Target, the DUF6265 domain-containing protein from Sphingomonas: MLLLLASLTLDARQPDLGWLAGHWCTEPKNGTVICDSWAPMDKGVMHGKNISRTGGTVRTNETMTITVDELGMVFHAEPANQAPGDFRMATFDPAARSVTFEERSHDYPQRVRYRREGEKLLAEISMLDGSKAVRWTFHRTLE
Starting binder, a minibinder: KKPRLFFGVAALIRQFAAGDGDDEEEEEMFRSNRELFKEVLEELEEEGDDDERDQELIEALRKVLRKLEEAEQ

Here is the predicted structure of the unmutated complex.
């Protein structure tokens, strides 16, 4: 009986991050937009990318994944020109469409947060206590 | 240890460096992170890497820190 429950509960306890999927861009500033894009979860992984677009030039700033494993979800970031990092899901509030990923052993950042408000996606990185916060306000776009 | 600039923070730094400082919320976010950005700049300069992306970020950070100092005068 317990083995059946463990097998069947893997999907039932998996957080649903479907609200994060989409194309999300800042308002243009000085001719540049910054965009996050997230593919829907597929076979236990969501693929993401952060880009800048200035005029016709696109620059990839970072690639990311959110992967499901036996312990929950892991956010993996590969910034261009810097070492990658992993953060485990620490909080998940489906009613608020909010999620945090944390790794206390990093120097900076230690926390990654996403929150969706309608057609806005709010992103923040910081220390665990919220200090040194850097934030983006993204708006949903077609691409 | 070295701060990592995830999620396009480097792009945000370059964007702010190029702007004319007319967004109070953005400026306050940068001002409150001045020490983080000084630390990142010092580490980039210490590494001595001739990577073009690193040099571009160094120049942007210098400009941001200069803009923040000038705005406080």
């Amino acid at each position: 009986m317990l083995l059946l429950l463990a097998s069947l509960t893997l999907d039932a306890r998996q957080p649903d991050l479907g609200w994060l999927a989409g194309h999300w861009c800042t308002e243009p500033k000085n001719g540049t937009v910054i965009c996050d894009s997230w593919a829907p979860m597929d076979k236990g992984v969501m693929h993401g990318k952060n880009i800048s677009r200035t005029g016709g030039t696109v620059r990839t700033n970072e690639t990311m994944t959110i992967t499901v494993d036996e312990l929950g979800m892991v956010f993996h970031a590969e910034p261009a020109n810097q070492a990658p990092g992993d953060f485990r899901m620490a909080t998940f509030d489906p009613a608020a469409r909010s999620v945090t990923f944390e790794e206390r052993s990093h120097d900076y950042p230690q926390r990654v947060r996403y929150r969706r408000e309608g057609e806005k996606l709010l992103a923040e990185i910081s220390m665990l206590d919220g200090s040194k916060a850097v934030r983006w306000t993204f708006h949903r776009t077609l691409e | 240890k070295k701060p990592r600039l995830f999620f396009g923070v480097a792009a945000l730094i370059r964007q702010f460096a190029a702007g004319d400082g007319d967004d109070e919320e953005e400026e306050e976010m940068f001002r409150s992170n001045r020490e983080l950005f000084k630390e990142v700049l010092e580490e980039l300069e210490e590494e001595g890497d001739d990577d073009e992306r690193d040099q571009e970020l160094i120049e942007a950070l210098r400009k941001v820190l200069r803009k923040l100092e000038e705005a406080e005068q």

Everything below, structures and binding outcomes alike, comes from computer prediction; nothing was measured in a laboratory.

What happens in the first trial, when the binder's L12, on helix 1, is swapped for a small polar residue, L12S?

Prediction: L12S leaves predicted affinity about where it was, so the starting design stays the current lead. L12 packs against the target's I34 and W136. S12 gives up that greasy contact but forms a hydrogen bond with W136. Perhaps the gain roughly offsets the loss.

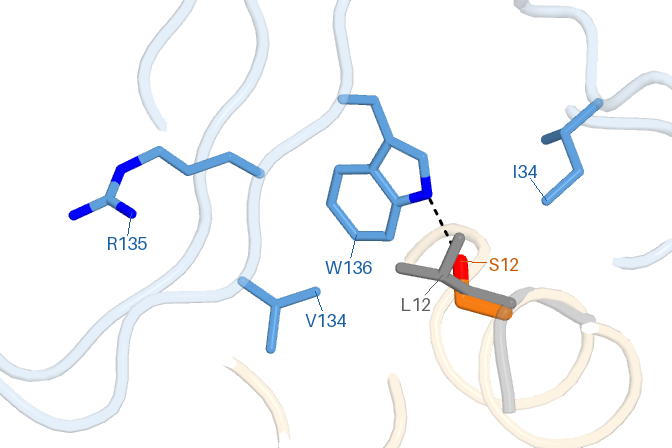
L12S, with the old side chain in gray, the new one in orange and the target's I34, V134, R135 and W136 in blue. Here and below, any dashes link polar atoms that lie close in one sampled model; the text counts only contacts that most of the models share.

The next trial turns to the loop at the start of the binder. Does it matter if P3 is trimmed to alanine, P3A?

Prediction: P3A brings no real change in predicted binding, and the current lead stands. P3 only grazes the target, near Q82, D107 and Y108, and A3 does much the same near Q82, A83 and Y108. One weak contact replaces another, which probably explains the flat result.

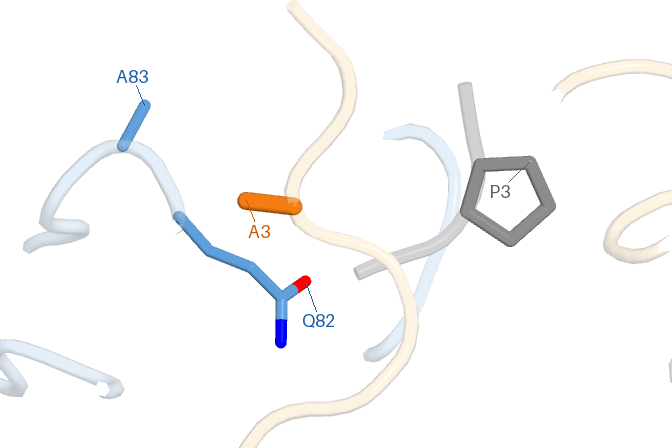
P3A beside the target's Q82 and A83, with the old binder laid onto the new pose.

Two edits now arrive together: F6S in the same loop and E39Q on helix 2. How does the pair fare?

Prediction: F6S with E39Q is computed to be neutral, and neither edit is kept. F6 packs on the target's A77, F87 and P109, whereas S6 makes only slight contact with E62, P79 and Q82. At position 39, both the old and new side chains sit at the fringe of K132. The contacts don't explain why losing an aromatic ring costs so little here.

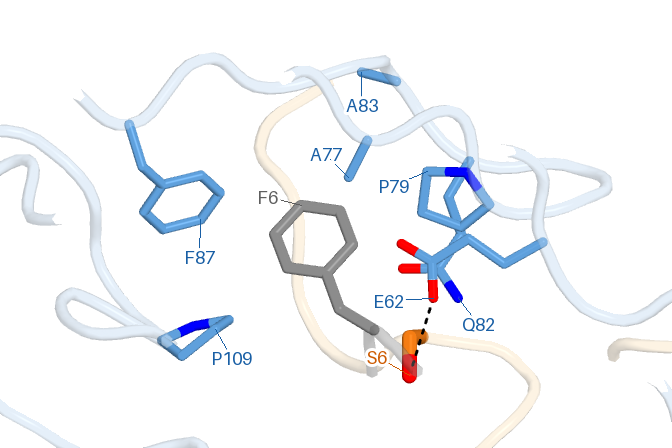
F6S near the target's E62, A77, P79, Q82, A83, F87 and P109.

What if two arginines go in at once, L12R on helix 1 and S32R on helix 2?

Prediction: L12R and S32R together are expected to enhance affinity, and both are carried forward. R12 still packs on the target's I34 and W136, as L12 did, and its side chain adds a hydrogen bond to the backbone of R135. R32, where serine had no steady contact, lies close to R135, a like charge that offers no obvious benefit. Elsewhere, the binder's E39 gains a salt bridge with K132. R12's mix of greasy and polar contact may be what helps, but this trial cannot separate the two edits.

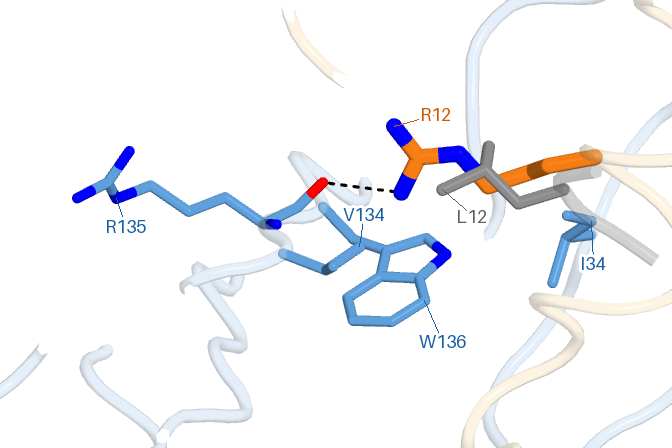
L12R with the target's I34, V134, R135 and W136.

The current lead now carries R12 and R32. Can its acidic residues E26, on helix 2, and E56, on helix 3, be reversed in charge, E26K and E56K?

Prediction: with E26K and E56K, predicted affinity falls sharply, and the current lead is unchanged. E26 sits at the edge of the target's K29, while E56 forms a salt bridge with R59. The model gives no trustworthy placement for either lysine, so their new contacts can't be read. A likely reason is charge: both edits put a positive group where the target is already positive. The trial doesn't show which edit costs more.

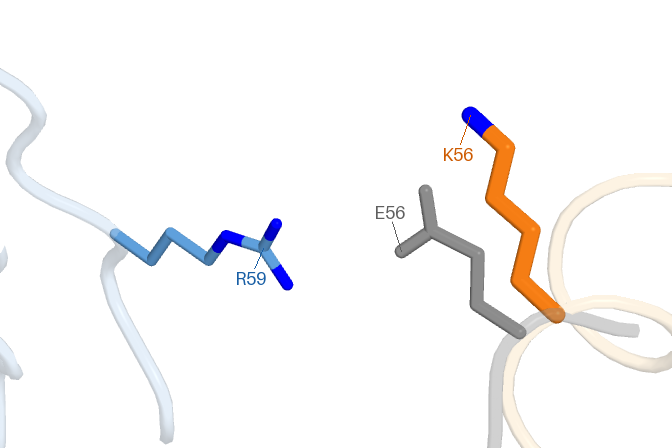
E56K and the target's R59, with the variant laid onto the earlier design's pose.

F7 sits in the loop just before helix 1. What does an acid do there, F7E?

Prediction: F7E is computed to be unfavorable, and F7 stays. The phenylalanine packs among the target's D36, V112, Y114, I125 and W136, while its backbone hydrogen-bonds with E62 and W136. In the variant the pose shifts: E7 forms a salt bridge with R59, packs on N61 and A80, and its backbone bonds with N81 instead. The new salt bridge probably doesn't repay the loss of a large aromatic side chain from a mostly greasy pocket.

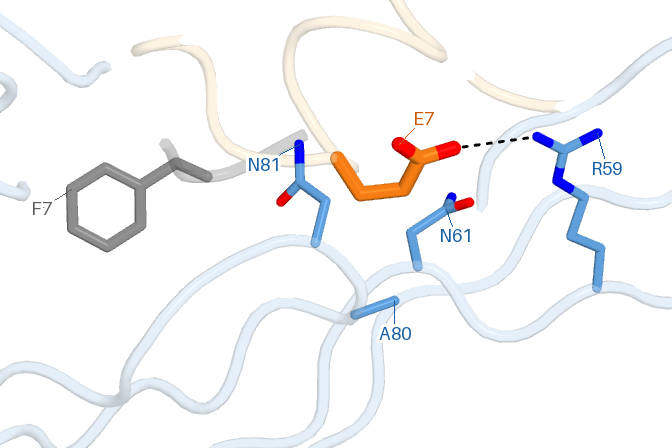
F7E with the target's R59, N61, A80 and N81, the old binder laid onto the new pose.

Back to position 3, this time with a larger, branched side chain. What does P3I do?

Prediction: with P3I, predicted affinity rises, and the edit joins the current lead. P3 makes only marginal contact with Q82 and Y108. I3 packs firmly on the target's Y108, and its backbone hydrogen-bonds with Q82. Nearby, K2's backbone also gains a bond to D107. A bulkier hydrophobic side chain seems to suit the face of Y108, which would fit with the smaller A3 having brought nothing.

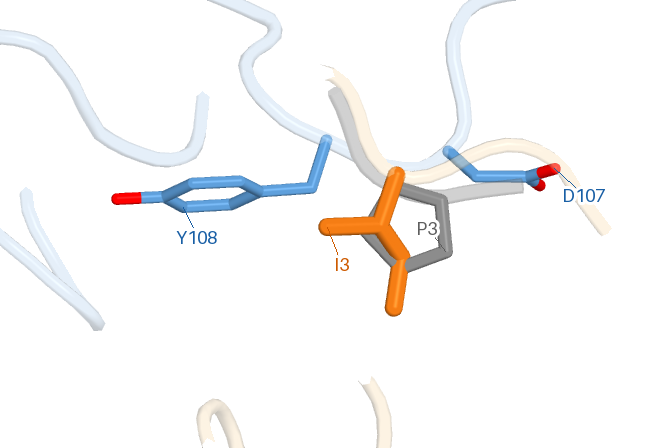
P3I beside the target's D107 and Y108.

The current lead now has I3, R12 and R32. How does it take K1R, at the very start of the chain, together with A11S on helix 1?

Prediction: K1R and A11S leave predicted binding essentially level, so neither is adopted. K1 packs on the target's D107, but R1 finds no steady partner. A11 packs on I34, while S11 hydrogen-bonds with S52 instead. Small losses and gains may simply cancel.

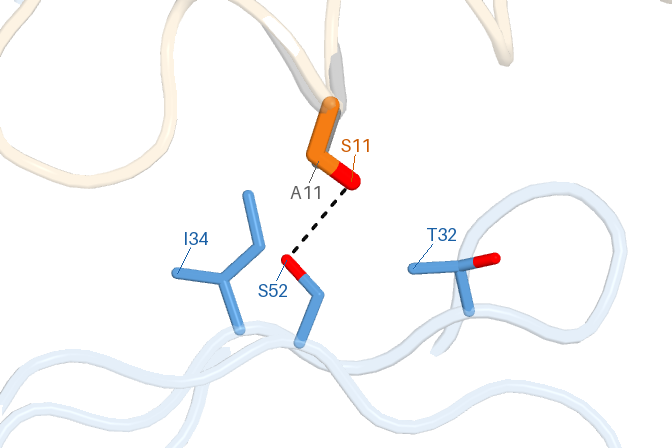
A11S near the target's T32, I34 and S52.

Can the loop take two edits side by side, F6P and G8S?

Prediction: F6P with G8S is expected to make little difference, and the current lead stays as it is. F6 packs widely, on E62, A77, P79, F87, P109, V112 and I125 of the target; P6 keeps only P79 and adds Q82. G8's backbone hydrogen-bonds with N50, whereas S8 packs on N50 and bonds with E62 through its side chain. The pose shifts as well, bringing the binder's L5 against Y108. The contacts alone don't settle why such a large rearrangement comes out even.

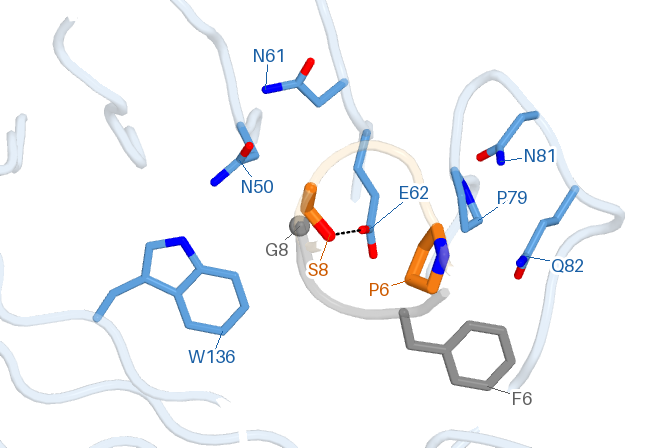
F6P and G8S with the target's N50, N61, E62, P79, N81, Q82 and W136, the old binder laid onto the new pose.

E35 lies on helix 2 with no steady contact to the target. Does reversing its charge, E35R, register at all?

Prediction: E35R is computed to be neutral, and E35 is retained. R35 has no steady contact either. The simplest reading is that this side chain lies too far from the target to matter much.

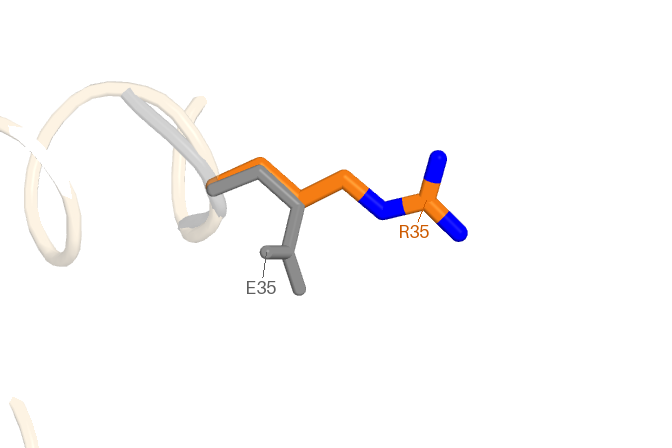
E35R, with no target residue close enough to be drawn.

M29, also on helix 2, packs on the target's V134. What follows from a polar side chain of similar length, M29Q?

Prediction: with M29Q, predicted affinity is lower, and M29 remains. Q29 only skims V134 and R135. Contacts from the binder's R14 and Q15 to R59, K29 and N30 also loosen. Glutamine is probably too polar to replace methionine's greasy contact with a valine.

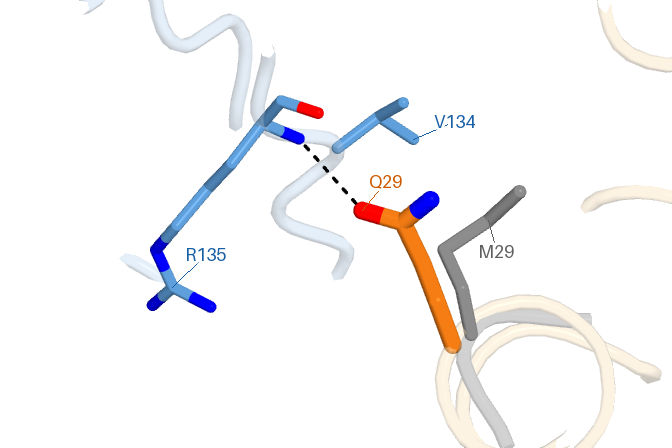
M29Q beside the target's V134 and R135.

N33 is a turn further along helix 2. What does swapping its amide for an acid do, N33D?

Prediction: N33D is expected to reduce affinity, and it is not carried forward. N33 packs on the target's K132, and its side chain hydrogen-bonds to the backbone of A133. D33 still packs on K132 but loses that bond, although the binder's R32 now makes one to the same backbone. The lost amide contact is a plausible cause; a negative charge beside K132 evidently doesn't make up for it in the model.

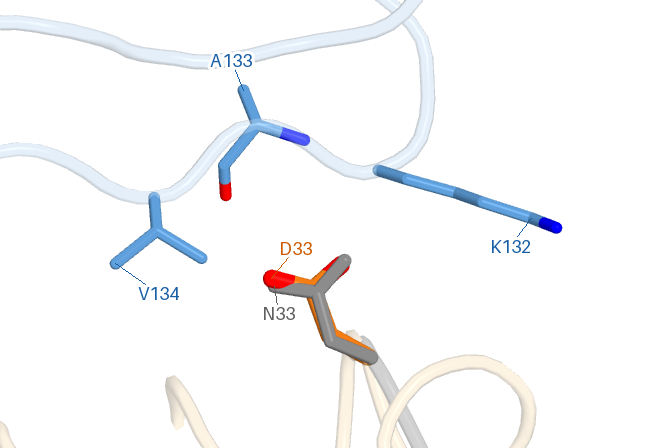
N33D near the target's K132, A133 and V134.

M29Q returns, now joined by G8S. What does the pair do?

Prediction: for G8S plus M29Q, predicted binding is much weaker, and the current lead holds. S8 packs on the target's I34 and N61, but G8's backbone bond to N50 is gone. Q29 bonds to the backbone of R135 through its side chain, yet no longer packs on V134. M29Q was already unfavorable alone, and the larger drop here hints that G8S adds a cost in this pairing, though G8S is never tested by itself.

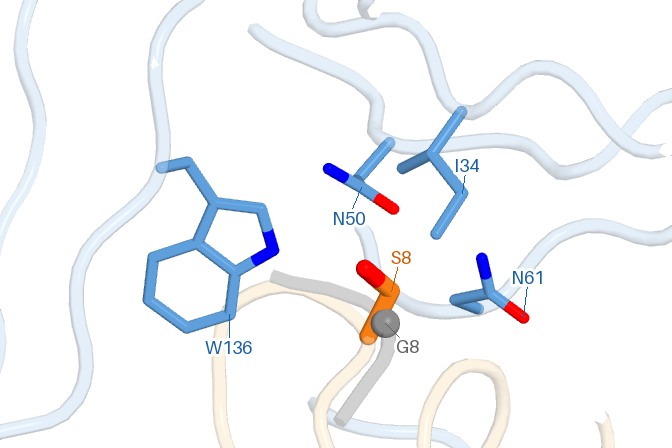
G8S with the target's I34, N50, N61 and W136.

Would big aromatic rings serve helix 1 better? The edits are R12W and Q15W.

Prediction: R12W and Q15W together are computed to be unfavorable, and both are dropped. R12 packs on I34 and W136 and bonds to the backbone of R135; W12 merely brushes T26 and I34. W15 keeps Q15's packing on K29 and T32 but not on N30. The weaker hold at position 12 may be the main loss, though the trial doesn't separate the two edits.

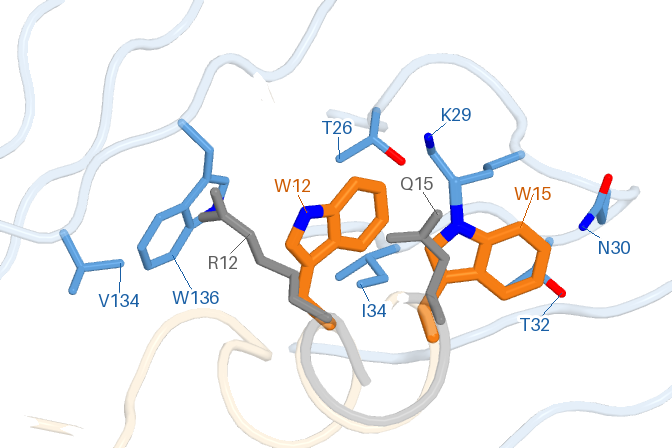
R12W and Q15W with the target's T26, K29, N30, T32, I34, V134 and W136.

Next come G8E and D23V, both in loops. Can the binder absorb them?

Prediction: with G8E and D23V, predicted affinity drops steeply, and the current lead is untouched. E8 packs on the target's N50 and W136 and hydrogen-bonds with N50, but it brings a negative charge close to D36. V23 makes no steady contact, so D23's salt bridge with K29 disappears. Unfavorable charge at one site and lost charge pairing at the other could both contribute.

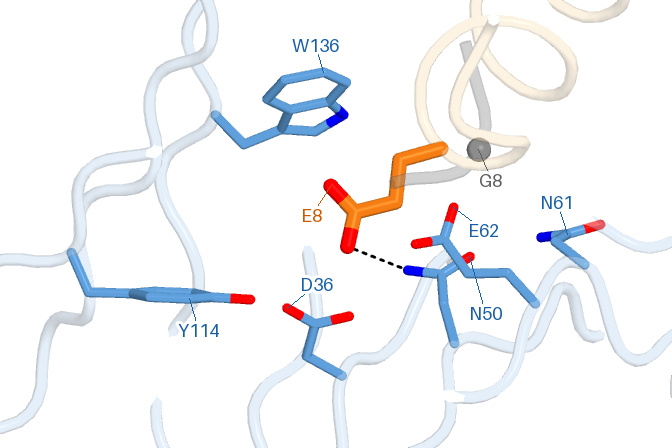
G8E near the target's D36, N50, N61, E62, Y114 and W136.

The same two positions are edited again, now as G8P and D23K. Does different chemistry change the picture?

Prediction: G8P with D23K is also expected to weaken binding severely, and neither is kept. P8 packs on the target's I34, N50 and W136 but lacks G8's backbone bond to N50. K23 has no steady contact, and D23's salt bridge with K29 is lost again. Lysine shares K29's positive charge, so it cannot replace that pairing. How the damage divides between the edits is unclear.

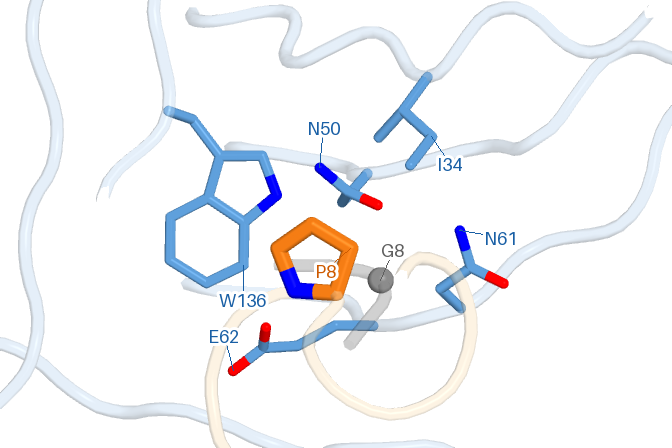
G8P with the target's I34, N50, N61, E62 and W136.

Finally, what if position 12 goes back to its original leucine while everything else in the current lead stays, R12L?

Prediction: with R12L, predicted affinity falls, so R12 stays. L12 packs on the target's I34 and W136 just as R12 does, but the hydrogen bond to the backbone of R135 goes. That missing polar contact is the likeliest reason, and the result suggests that R12 itself contributes to the current lead.

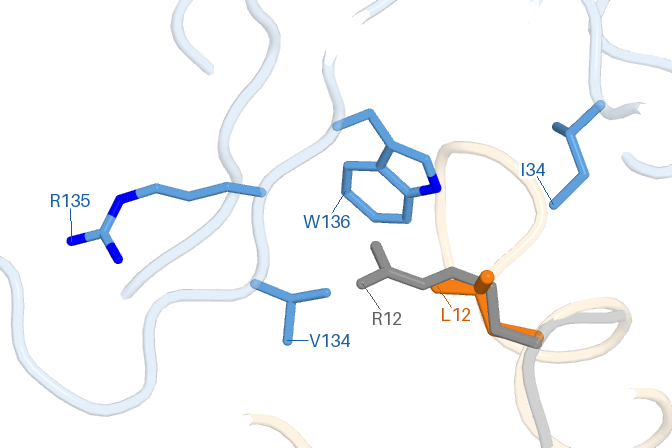
R12L with the target's I34, V134, R135 and W136.

The best design overall is therefore the start plus L12R, S32R and P3I, and its predicted affinity is far higher than the starting design's.

Final binder: KKIRLFFGVAARIRQFAAGDGDDEEEEEMFRRNRELFKEVLEELEEEGDDDERDQELIEALRKVLRKLEEAEQ

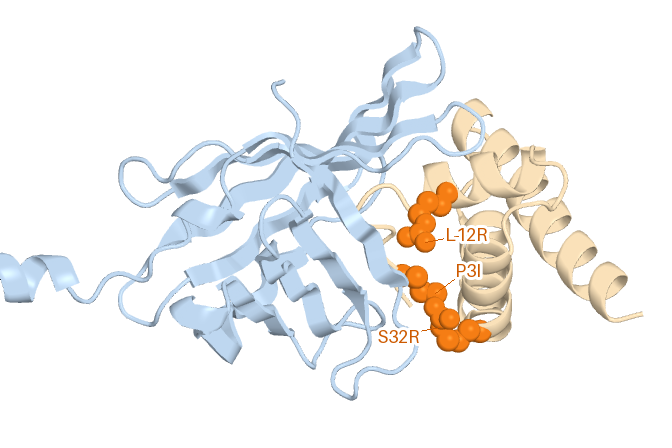
The whole final complex, target in pale blue and binder in pale orange, with the side chains that differ from the start shown as orange spheres.

What does this target want from a binder? The predictions favor a greasy opening loop: a branched hydrophobic residue at position 3 against Y108, and an aromatic one at position 7 in the pocket around V112, Y114, I125 and W136. Position 6 looks more forgiving, though it was only edited alongside other positions. Glycine is the safer choice at position 8, where most replacements came with large losses, always in company with another edit.

On the helices, position 12 favors a long side chain that can lie on I34 and W136 and still reach the backbone of R135; arginine does both. Position 29 favors a hydrophobic residue against V134, and position 33 an amide that bonds to the backbone of A133. The benefit of R32 remains untested on its own.

Around K29 and R59, the predictions favor acids on the binder, as at D23 and E56. Best avoided are positive charges facing those two residues, an acid in the pocket that holds F7, and polar replacements for M29.